# Enamine/imine deaminase and a nanobody binder: side-chain swaps at a helical surface

The surface covered by the binder is a mostly helical face of enamine/imine deaminase, edged by loops. It mixes threonines, small and greasy residues, and acidic side chains. The binder is a nanobody, a single antibody domain, and both chains are numbered sequentially from their first residue.

Target sequence: MSTIERKQTGPLMSKIVIHNGTVYLSGIVPSPEAEGKDITTQTNSVLEQIDALLQEAGTDKSRLLTAAIWLSDIENDFSTMNGIWETWLDPNGIPTRATVEAKLARPTVNVEIQVTAAL

Starting binder sequence: EVQLVESGGGLVQAGGSLRLSCAASGSISSFHVVGWYRQAPGKQRVVVASILDNGLIVYSNSVKGRFTISRDNAKNTVYLQMNSLKPEDTAVYYCWLRLSVTKNYWGQGTQVTVSS

The two are predicted to dock like this:
Amino acid sequence: MSTIERKQTGPLMSKIVIHNGTVYLSGIVPSPEAEGKDITTQTNSVLEQIDALLQEAGTDKSRLLTAAIWLSDIENDFSTMNGIWETWLDPNGIPTRATVEAKLARPTVNVEIQVTAAL
Amino acid sequence: EVQLVESGGGLVQAGGSLRLSCAASGSISSFHVVGWYRQAPGKQRVVVASILDNGLIVYSNSVKGRFTISRDNAKNTVYLQMNSLKPEDTAVYYCWLRLSVTKNYWGQGTQVTVSS
């Protein structure tokens, strides 16, 4: 029987779940300091948090498996978000990806990213 | 095969400025991304600034407004002007060029130390 590890667990979610050598992150939104700012600031905030969570889990972005990206305004923000994503990625760790438009939790939140990675 | 040599690092007091240079042994005009990463002690290597071939310039949130990336294709050189330096900017700074998804070139790194 494989163990399930959970880290940063609150009443509604764990930010990190580890099972069978796979790390699952919750959907990550911009920090309070980045909310309401431009999409570059928000995307950088999300990716910085993902870096920290992957490190806490014992892995890193070279081990990414999947990514889901939600944008509140895909027509205007897709190109800028993509440029930041591309420069953030490890070239040996390009995950699968889906990117769609969605209304997010607050009007000041314009990007959310959820990833999985291998240990 | 492209080789990268960084220069311009050193010790500077908080509030000061430094200009980093990255000289490439070949043309940089064909690279998809040119940029700078840094690695602070005990931390992961992270992007500081980049220029994509579509003209998009990206800065990390911590340096936006203080650092300026530029390039001179005629001299095959990428620059990073660092103003209003803070102790948290202390790191080894790496020049980074991406030709394609799987072809990346890194410099040896140059140390920047910002004293309080």

No binding was measured: the structures and the effects described here were all calculated by a structure prediction model.

In the starting model, binder H32 and R98 both engaged the target's acidic E86, R98 through a salt bridge and a hydrogen bond to the E86 backbone. The side chain of binder Y37 hydrogen-bonded to the backbone of T87, which S50 and L52 also packed against. V58 lay on I84. Further along, the backbone of Y59 hydrogen-bonded to N44, N61 bonded to T41 and N44, and K64 paired with D38. V101 and N104 rested on I94 and P91.

## Trial 1. S50N and Y59P

Two CDR2 residues were swapped. S50 had packed on target T87, while Y59 had used its backbone to hydrogen-bond to N44. The S50N, Y59P variant's affinity for the target was predicted to decrease, and the best design so far stayed in place. The model gave no reliable placement for the variant, so its new contacts cannot be read. Proline stiffens the backbone, which may have disturbed the bond to N44, but the two swaps were not separated.

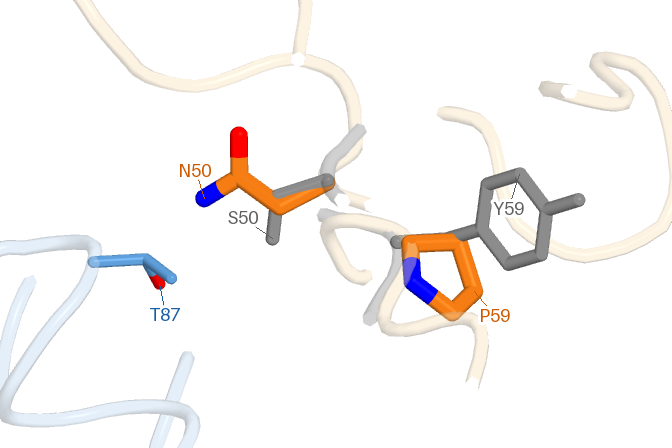
S50N and Y59P near target residue T87, with the old side chains in gray, the new ones in orange and the target in blue, the variant laid onto the earlier design's pose. Throughout, dashed lines are the polar contacts of just the one model drawn; the text counts only contacts that most of the models share.

## Trial 2. V58W

V58, in CDR2, had packed on target I84. Affinity of the binder for the target following V58W, with the best design so far as reference, was predicted to decrease, and the swap was dropped. W58 had no trustworthy modelled position. Tryptophan is greasy like valine but far larger, so a likely reason is that this spot lacked room for it.

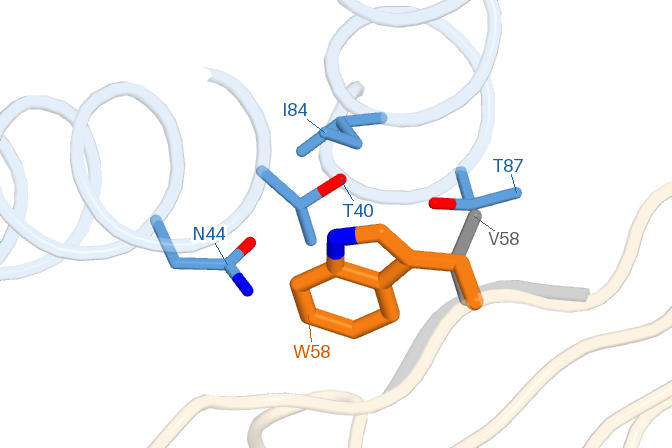
V58W near target residues T40, N44, I84 and T87, with the variant laid onto the earlier design's pose.

## Trial 3. H32A, R98H and V101I

H32 in CDR1 had hydrogen-bonded to and packed on target E86. R98 in CDR3 had formed a salt bridge with E86 and a hydrogen bond to its backbone, and V101 had packed on I94. Binding with H32A, R98H and V101I was predicted to worsen, so the trio was not kept. The model could not settle how the variant sat. Alanine offers E86 no polar group, and histidine carries less positive charge than arginine, so weaker pairing with E86 is a plausible inference. The loss cannot be divided among the three.

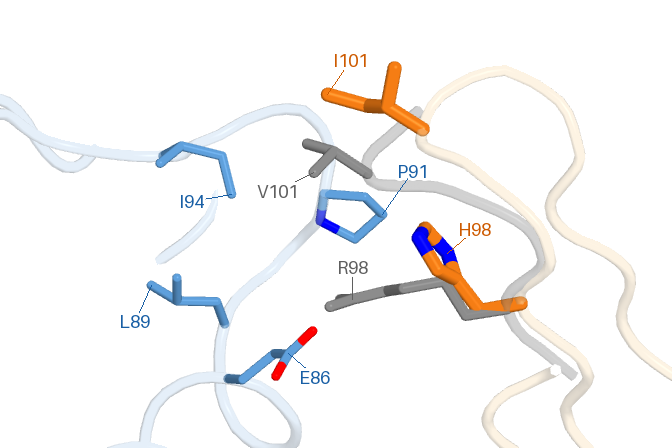
R98H and V101I near target residues E86, L89, P91 and I94, with the variant laid onto the earlier design's pose.

## Trial 4. V33I

V33, in CDR1, had made only slight contact with target E86 and T87. The V33I variant's affinity for the target was predicted to increase, and it became the best design so far. I33 now packed firmly against both residues. With no other swap present, the gain belongs to this one. The extra carbon of isoleucine probably filled space that valine had left open.

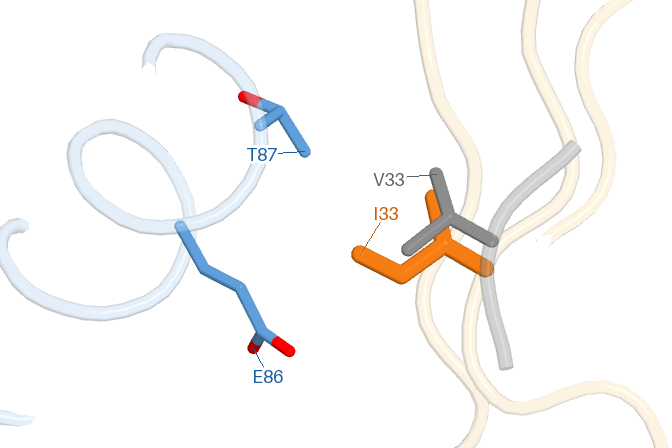
V33I near target residues E86 and T87.

## Trial 5. S50T, W96Q and R98K

S50 had packed on target T87, W96 in CDR3 had grazed the same residue, and R98 had held a salt bridge with E86. Affinity of the binder for the target following S50T, W96Q and R98K, with the best design so far as reference, was predicted to decrease sharply. The three were discarded, and their contacts could not be read with any confidence. Lysine keeps the positive charge at position 98, so loss of charge there does not explain the result. Which swap did the damage remains open.

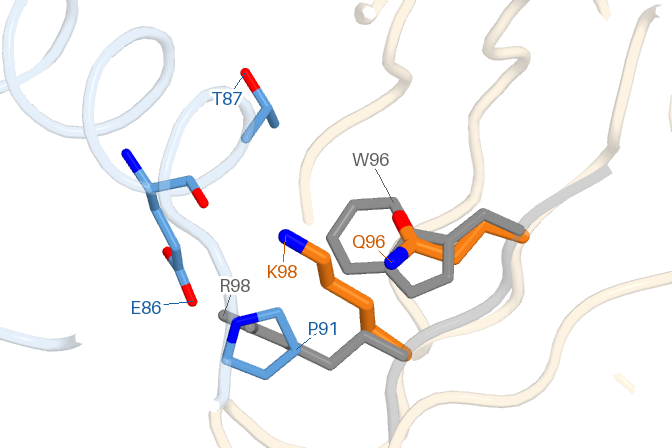
W96Q and R98K near target residues E86, T87 and P91, with the variant laid onto the earlier design's pose.

## Trial 6. L56Y

L56, in CDR2, had packed on target T80 and G83. Binding with L56Y was predicted to worsen greatly, and leucine was retained. No dependable arrangement emerged for Y56. Tyrosine is bulkier than leucine and carries a rigid ring, so it may have fitted poorly where the flexible leucine had sat.

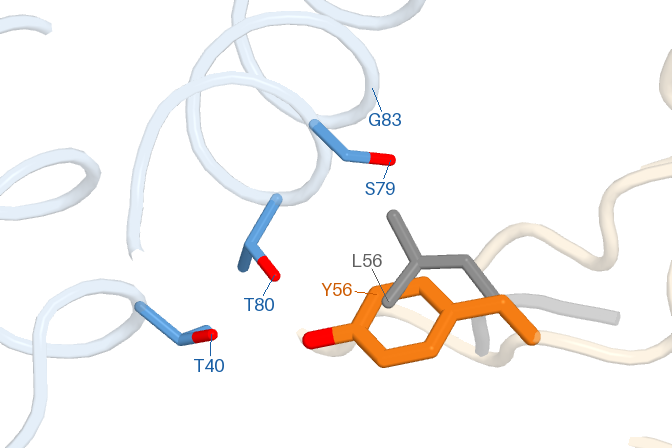
L56Y near target residues T40, S79, T80 and G83, with the variant laid onto the earlier design's pose.

## Trial 7. H32R, L56M and V58I

H32 had hydrogen-bonded to and packed on target E86, L56 had packed on T80 and G83, and V58 had packed on I84. The H32R, L56M, V58I variant's affinity for the target was predicted to increase, and all three swaps were carried forward. R32 formed a salt bridge with E86, M56 kept its packing on T80 only, and I58 covered both G83 and I84. Binder V47 began to pack on T87, while I33 and S50 no longer did. The new charge pair and the broader greasy contact from I58 may both have helped, but the trial credits no single swap.

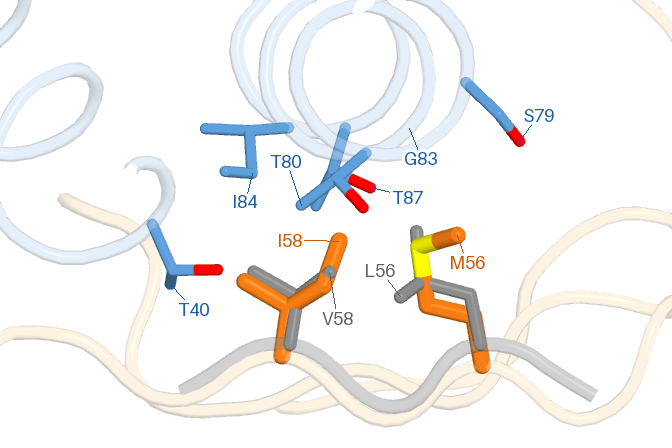
L56M and V58I near target residues T40, S79, T80, G83, I84 and T87.

## Trial 8. R32E, Y59D and V101I

R32 had been paired with target E86 in a salt bridge, the backbone of Y59 had hydrogen-bonded to N44, and V101 had lightly touched P91 and I94. Affinity of the binder for the target following R32E, Y59D and V101I, with the best design so far as reference, was predicted to decrease sharply, and the swaps were set aside. The variant's pose was too uncertain to interpret. E32 would put a negative charge where a positive one had faced acidic E86, so repulsion is a reasonable inference, though the other two swaps may have contributed.

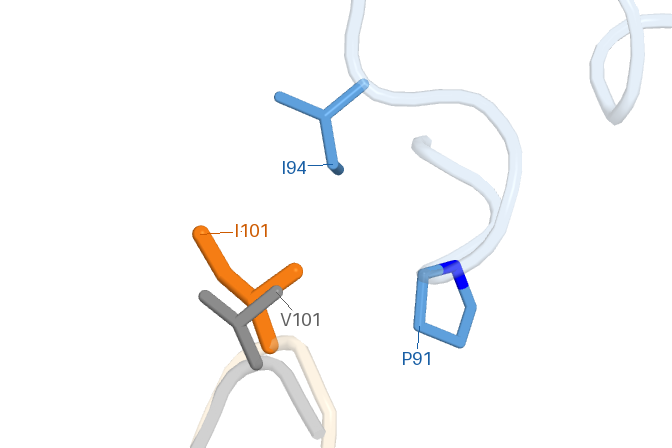
V101I near target residues P91 and I94, with the variant laid onto the earlier design's pose.

## Trial 9. S50T and R98Y

S50 had hydrogen-bonded to target T87, and the side chain of R98 had hydrogen-bonded to the backbone of E86 and L89. Binding with S50T and R98Y was predicted to worsen greatly, leaving the best design so far unchanged. Neither new residue could be placed with confidence. Tyrosine lacks arginine's positive charge, which may have mattered beside E86, but S50T was changed at the same time.

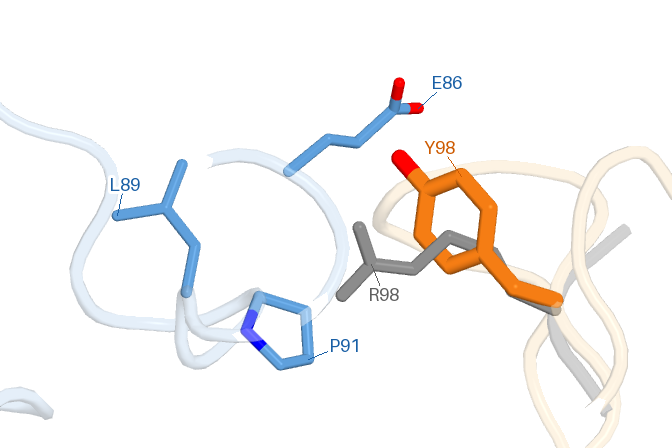
R98Y near target residues E86, L89 and P91, with the variant laid onto the earlier design's pose.

## Trial 10. R32S

R32 had held its salt bridge with target E86. The R32S variant's affinity for the target was predicted to decrease sharply, and arginine stayed. The model found no convincing position for the variant. This swap stood alone, so the loss is its own. Serine is short and uncharged and cannot form a salt bridge, which is the probable reason.

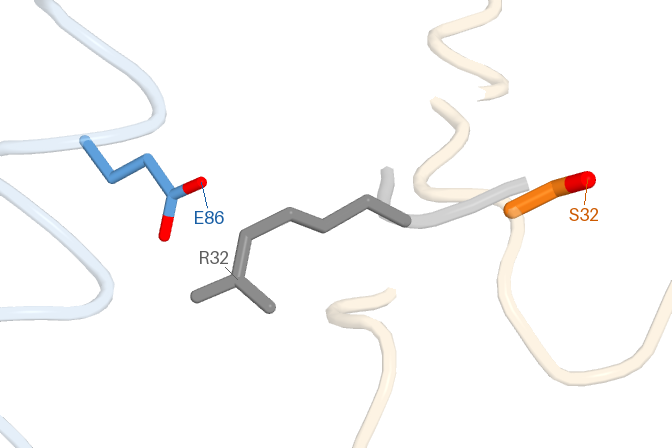
R32S near target residue E86, with the variant laid onto the earlier design's pose.

## Trial 11. S50T, R98T and V101A

S50 had hydrogen-bonded to target T87, R98 had bonded to the backbone of E86 and L89, and V101 had lightly touched P91 and I94. Affinity of the binder for the target following S50T, R98T and V101A, with the best design so far as reference, was predicted to decrease sharply. The combination was rejected, and its interface could not be resolved. T98 is shorter than arginine and uncharged, and A101 is smaller than valine, so lost reach and contact are likely, in unknown proportions.

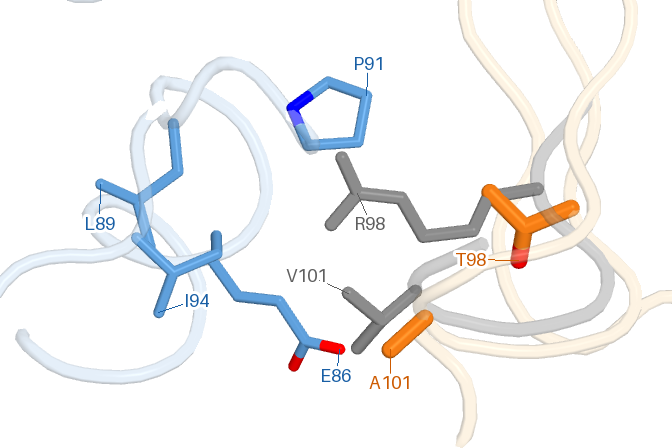
R98T and V101A near target residues E86, L89, P91 and I94, with the variant laid onto the earlier design's pose.

## Trial 12. I33Q and S50H

I33 had packed on target E86, and S50 had hydrogen-bonded to T87. Binding with I33Q and S50H was predicted to worsen greatly, and both swaps were abandoned. The modelled placement was not reliable enough to show what replaced the old contacts. Glutamine is polar where isoleucine had packed, and histidine is much larger than serine; either change could be responsible.

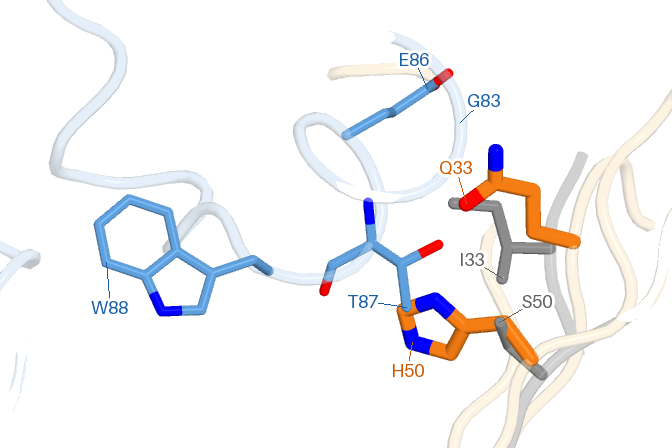
I33Q and S50H near target residues G83, E86, T87 and W88, with the variant laid onto the earlier design's pose.

## Trial 13. R98K and N104Y

R98 had hydrogen-bonded to the backbone of target E86 and L89, and N104, also in CDR3, had packed on P91. The R98K, N104Y variant's affinity for the target was predicted to increase, and it became the best design so far. K98 formed a salt bridge with E86, Y104 still packed on P91, and I33 regained its packing on T87. Tyrosine's aromatic ring may suit proline better than asparagine does, and the charge pair may also have helped, but the two effects were not isolated.

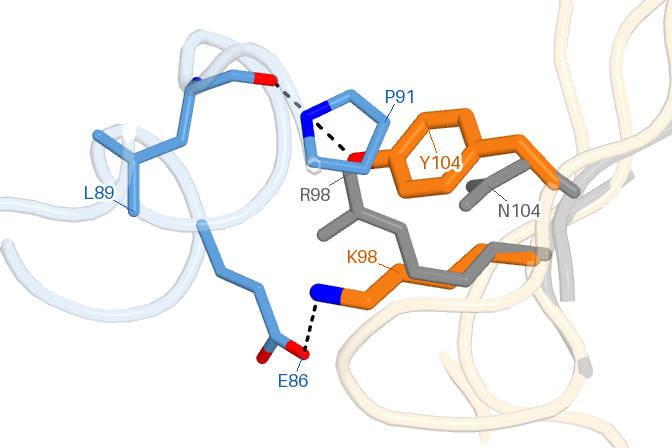
R98K and N104Y near target residues E86, L89 and P91.

## Trial 14. S50W

S50 had by now only a slight contact with target T87. Affinity of the binder for the target following S50W, with the best design so far as reference, was predicted to decrease sharply, and serine was kept. W50 had no credible modelled pose. As the only swap, it accounts for the whole loss. Tryptophan is far larger than serine, so crowding is the likely cause.

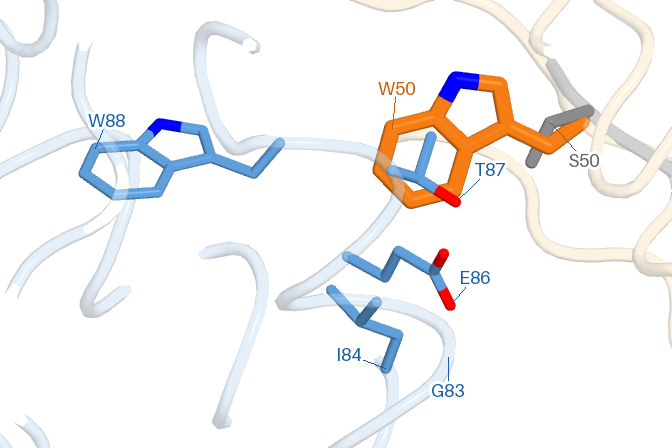
S50W near target residues G83, I84, E86, T87 and W88, with the variant laid onto the earlier design's pose.

## Trial 15. I33V, S50A and L52Y

I33 had packed on target E86 and T87, S50 had lightly touched T87, and L52 in CDR2 had packed on G83. Binding with I33V, S50A and L52Y was predicted to worsen greatly, so none was adopted. The new contacts were too uncertain to describe. I33V undid the swap that had helped alone in trial 4, and Y52 placed a larger ring near G83. Both may have hurt, but their shares are unknown.

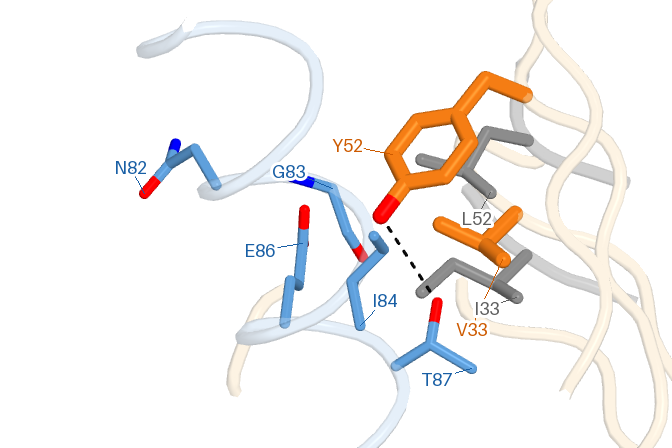
I33V and L52Y near target residues N82, G83, I84, E86 and T87.

## Trial 16. N54D, M56L and K98R

N54 in CDR2 had brushed target S79, M56 had packed on T80, and K98 had held a salt bridge with E86. The N54D, M56L, K98R variant's affinity for the target was predicted to decrease, and the best design so far stood. This time the contacts were readable. D54 held no lasting contact, L56 only skimmed T80 and G83, and R98 bonded to the backbone of E86 in place of the salt bridge. Looser contact at all three positions fits the loss without singling one out.

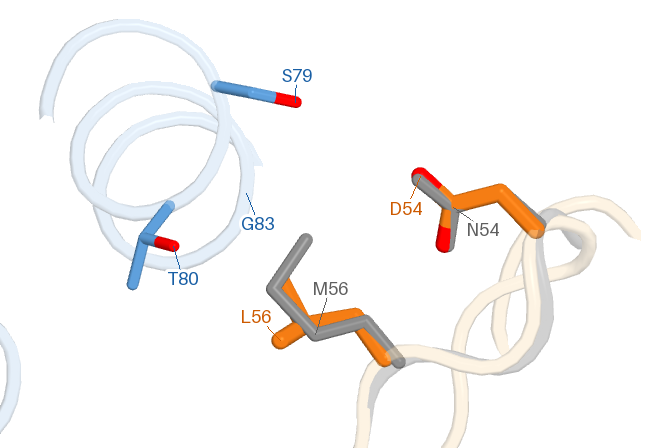
N54D and M56L near target residues S79, T80 and G83.

## Trial 17. N54S, V101F and Y104N

N54 had brushed target S79, V101 had lightly touched P91 and I94, and Y104 had packed on P91. Affinity of the binder for the target following N54S, V101F and Y104N, with the best design so far as reference, was predicted to decrease, and the swaps were not retained. S54 lost its slight contact, F101 touched E86, P91 and I94 only lightly, and N104 still packed on P91. These small differences do not clearly explain the result.

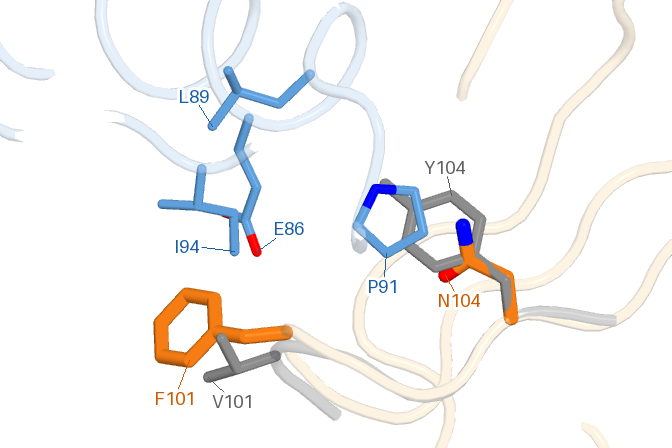
V101F and Y104N near target residues E86, L89, P91 and I94.

## Trial 18. S50D, Y59N and K98R

S50 had lightly touched target T87, the backbone of Y59 had hydrogen-bonded to N44, and K98 had formed a salt bridge with E86. Binding with S50D, Y59N and K98R was predicted to worsen greatly, and the three were turned down. No firm pose was available to show their contacts. Arginine keeps the positive charge at position 98, so a lost charge there is not the explanation, and the cause stays unresolved.

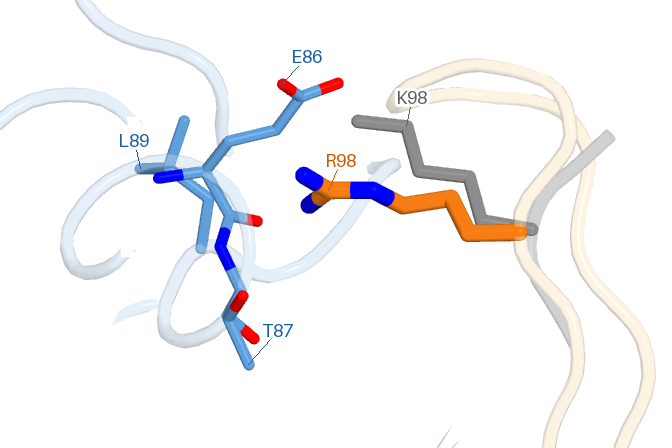
K98R near target residues E86, T87 and L89, with the variant laid onto the earlier design's pose.

## The overall best design

The overall best was the design reached in trial 13. It differed from the start by H32R, V33I, L56M, V58I, R98K and N104Y, and its predicted affinity was far higher. Confidence in its modelled interface was moderate.

Final binder sequence: EVQLVESGGGLVQAGGSLRLSCAASGSISSFRIVGWYRQAPGKQRVVVASILDNGMIIYSNSVKGRFTISRDNAKNTVYLQMNSLKPEDTAVYYCWLKLSVTKYYWGQGTQVTVSS

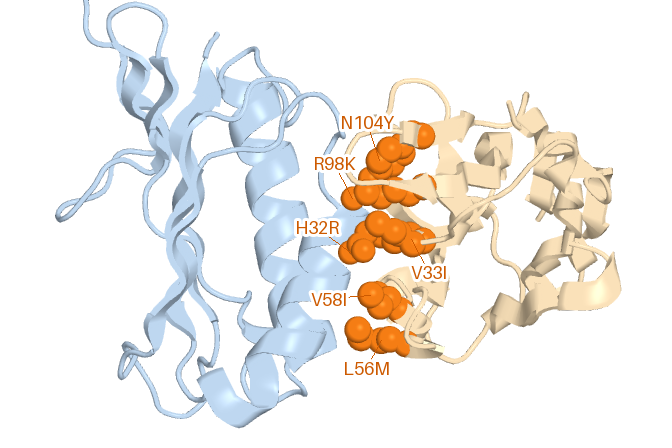
The whole final complex, with the target in pale blue, the binder in pale orange and the side chains that differ from the start as orange spheres.

## What this target wants from a binder

The predictions favor positive charge facing target E86. At position 32 the evidence is strongest: arginine arrived in a winning group, and replacing it with serine alone brought a large predicted loss. Lysine at 98 also paired with E86 in the best design, but it had failed in other company, and arginine at 98 was never tested against it alone.

Position 33 favors a greasy side chain that fills space against E86 and T87. Isoleucine beat valine on its own, while glutamine failed only alongside another swap. Position 50 favors a small residue: tryptophan alone was strongly disfavored, and every other replacement came in a losing group.

Beside T80, G83 and I84, the predictions favor mid-sized, greasy side chains, with M56 and I58 in the best design and L52 unchanged. Tyrosine at 56 and tryptophan at 58 each did badly alone. At 104, tyrosine against P91 is favored, though only through combined swaps.

Y59 is best left alone, since proline, aspartate and asparagine all appeared in losing groups, as did every swap at 101. Y37, N61 and K64, never varied, supply polar contacts to T87, T41, N44 and D38 that seem worth keeping. Above all, the predictions advise against negative charge near E86 and oversized rings in the CDR2 contacts.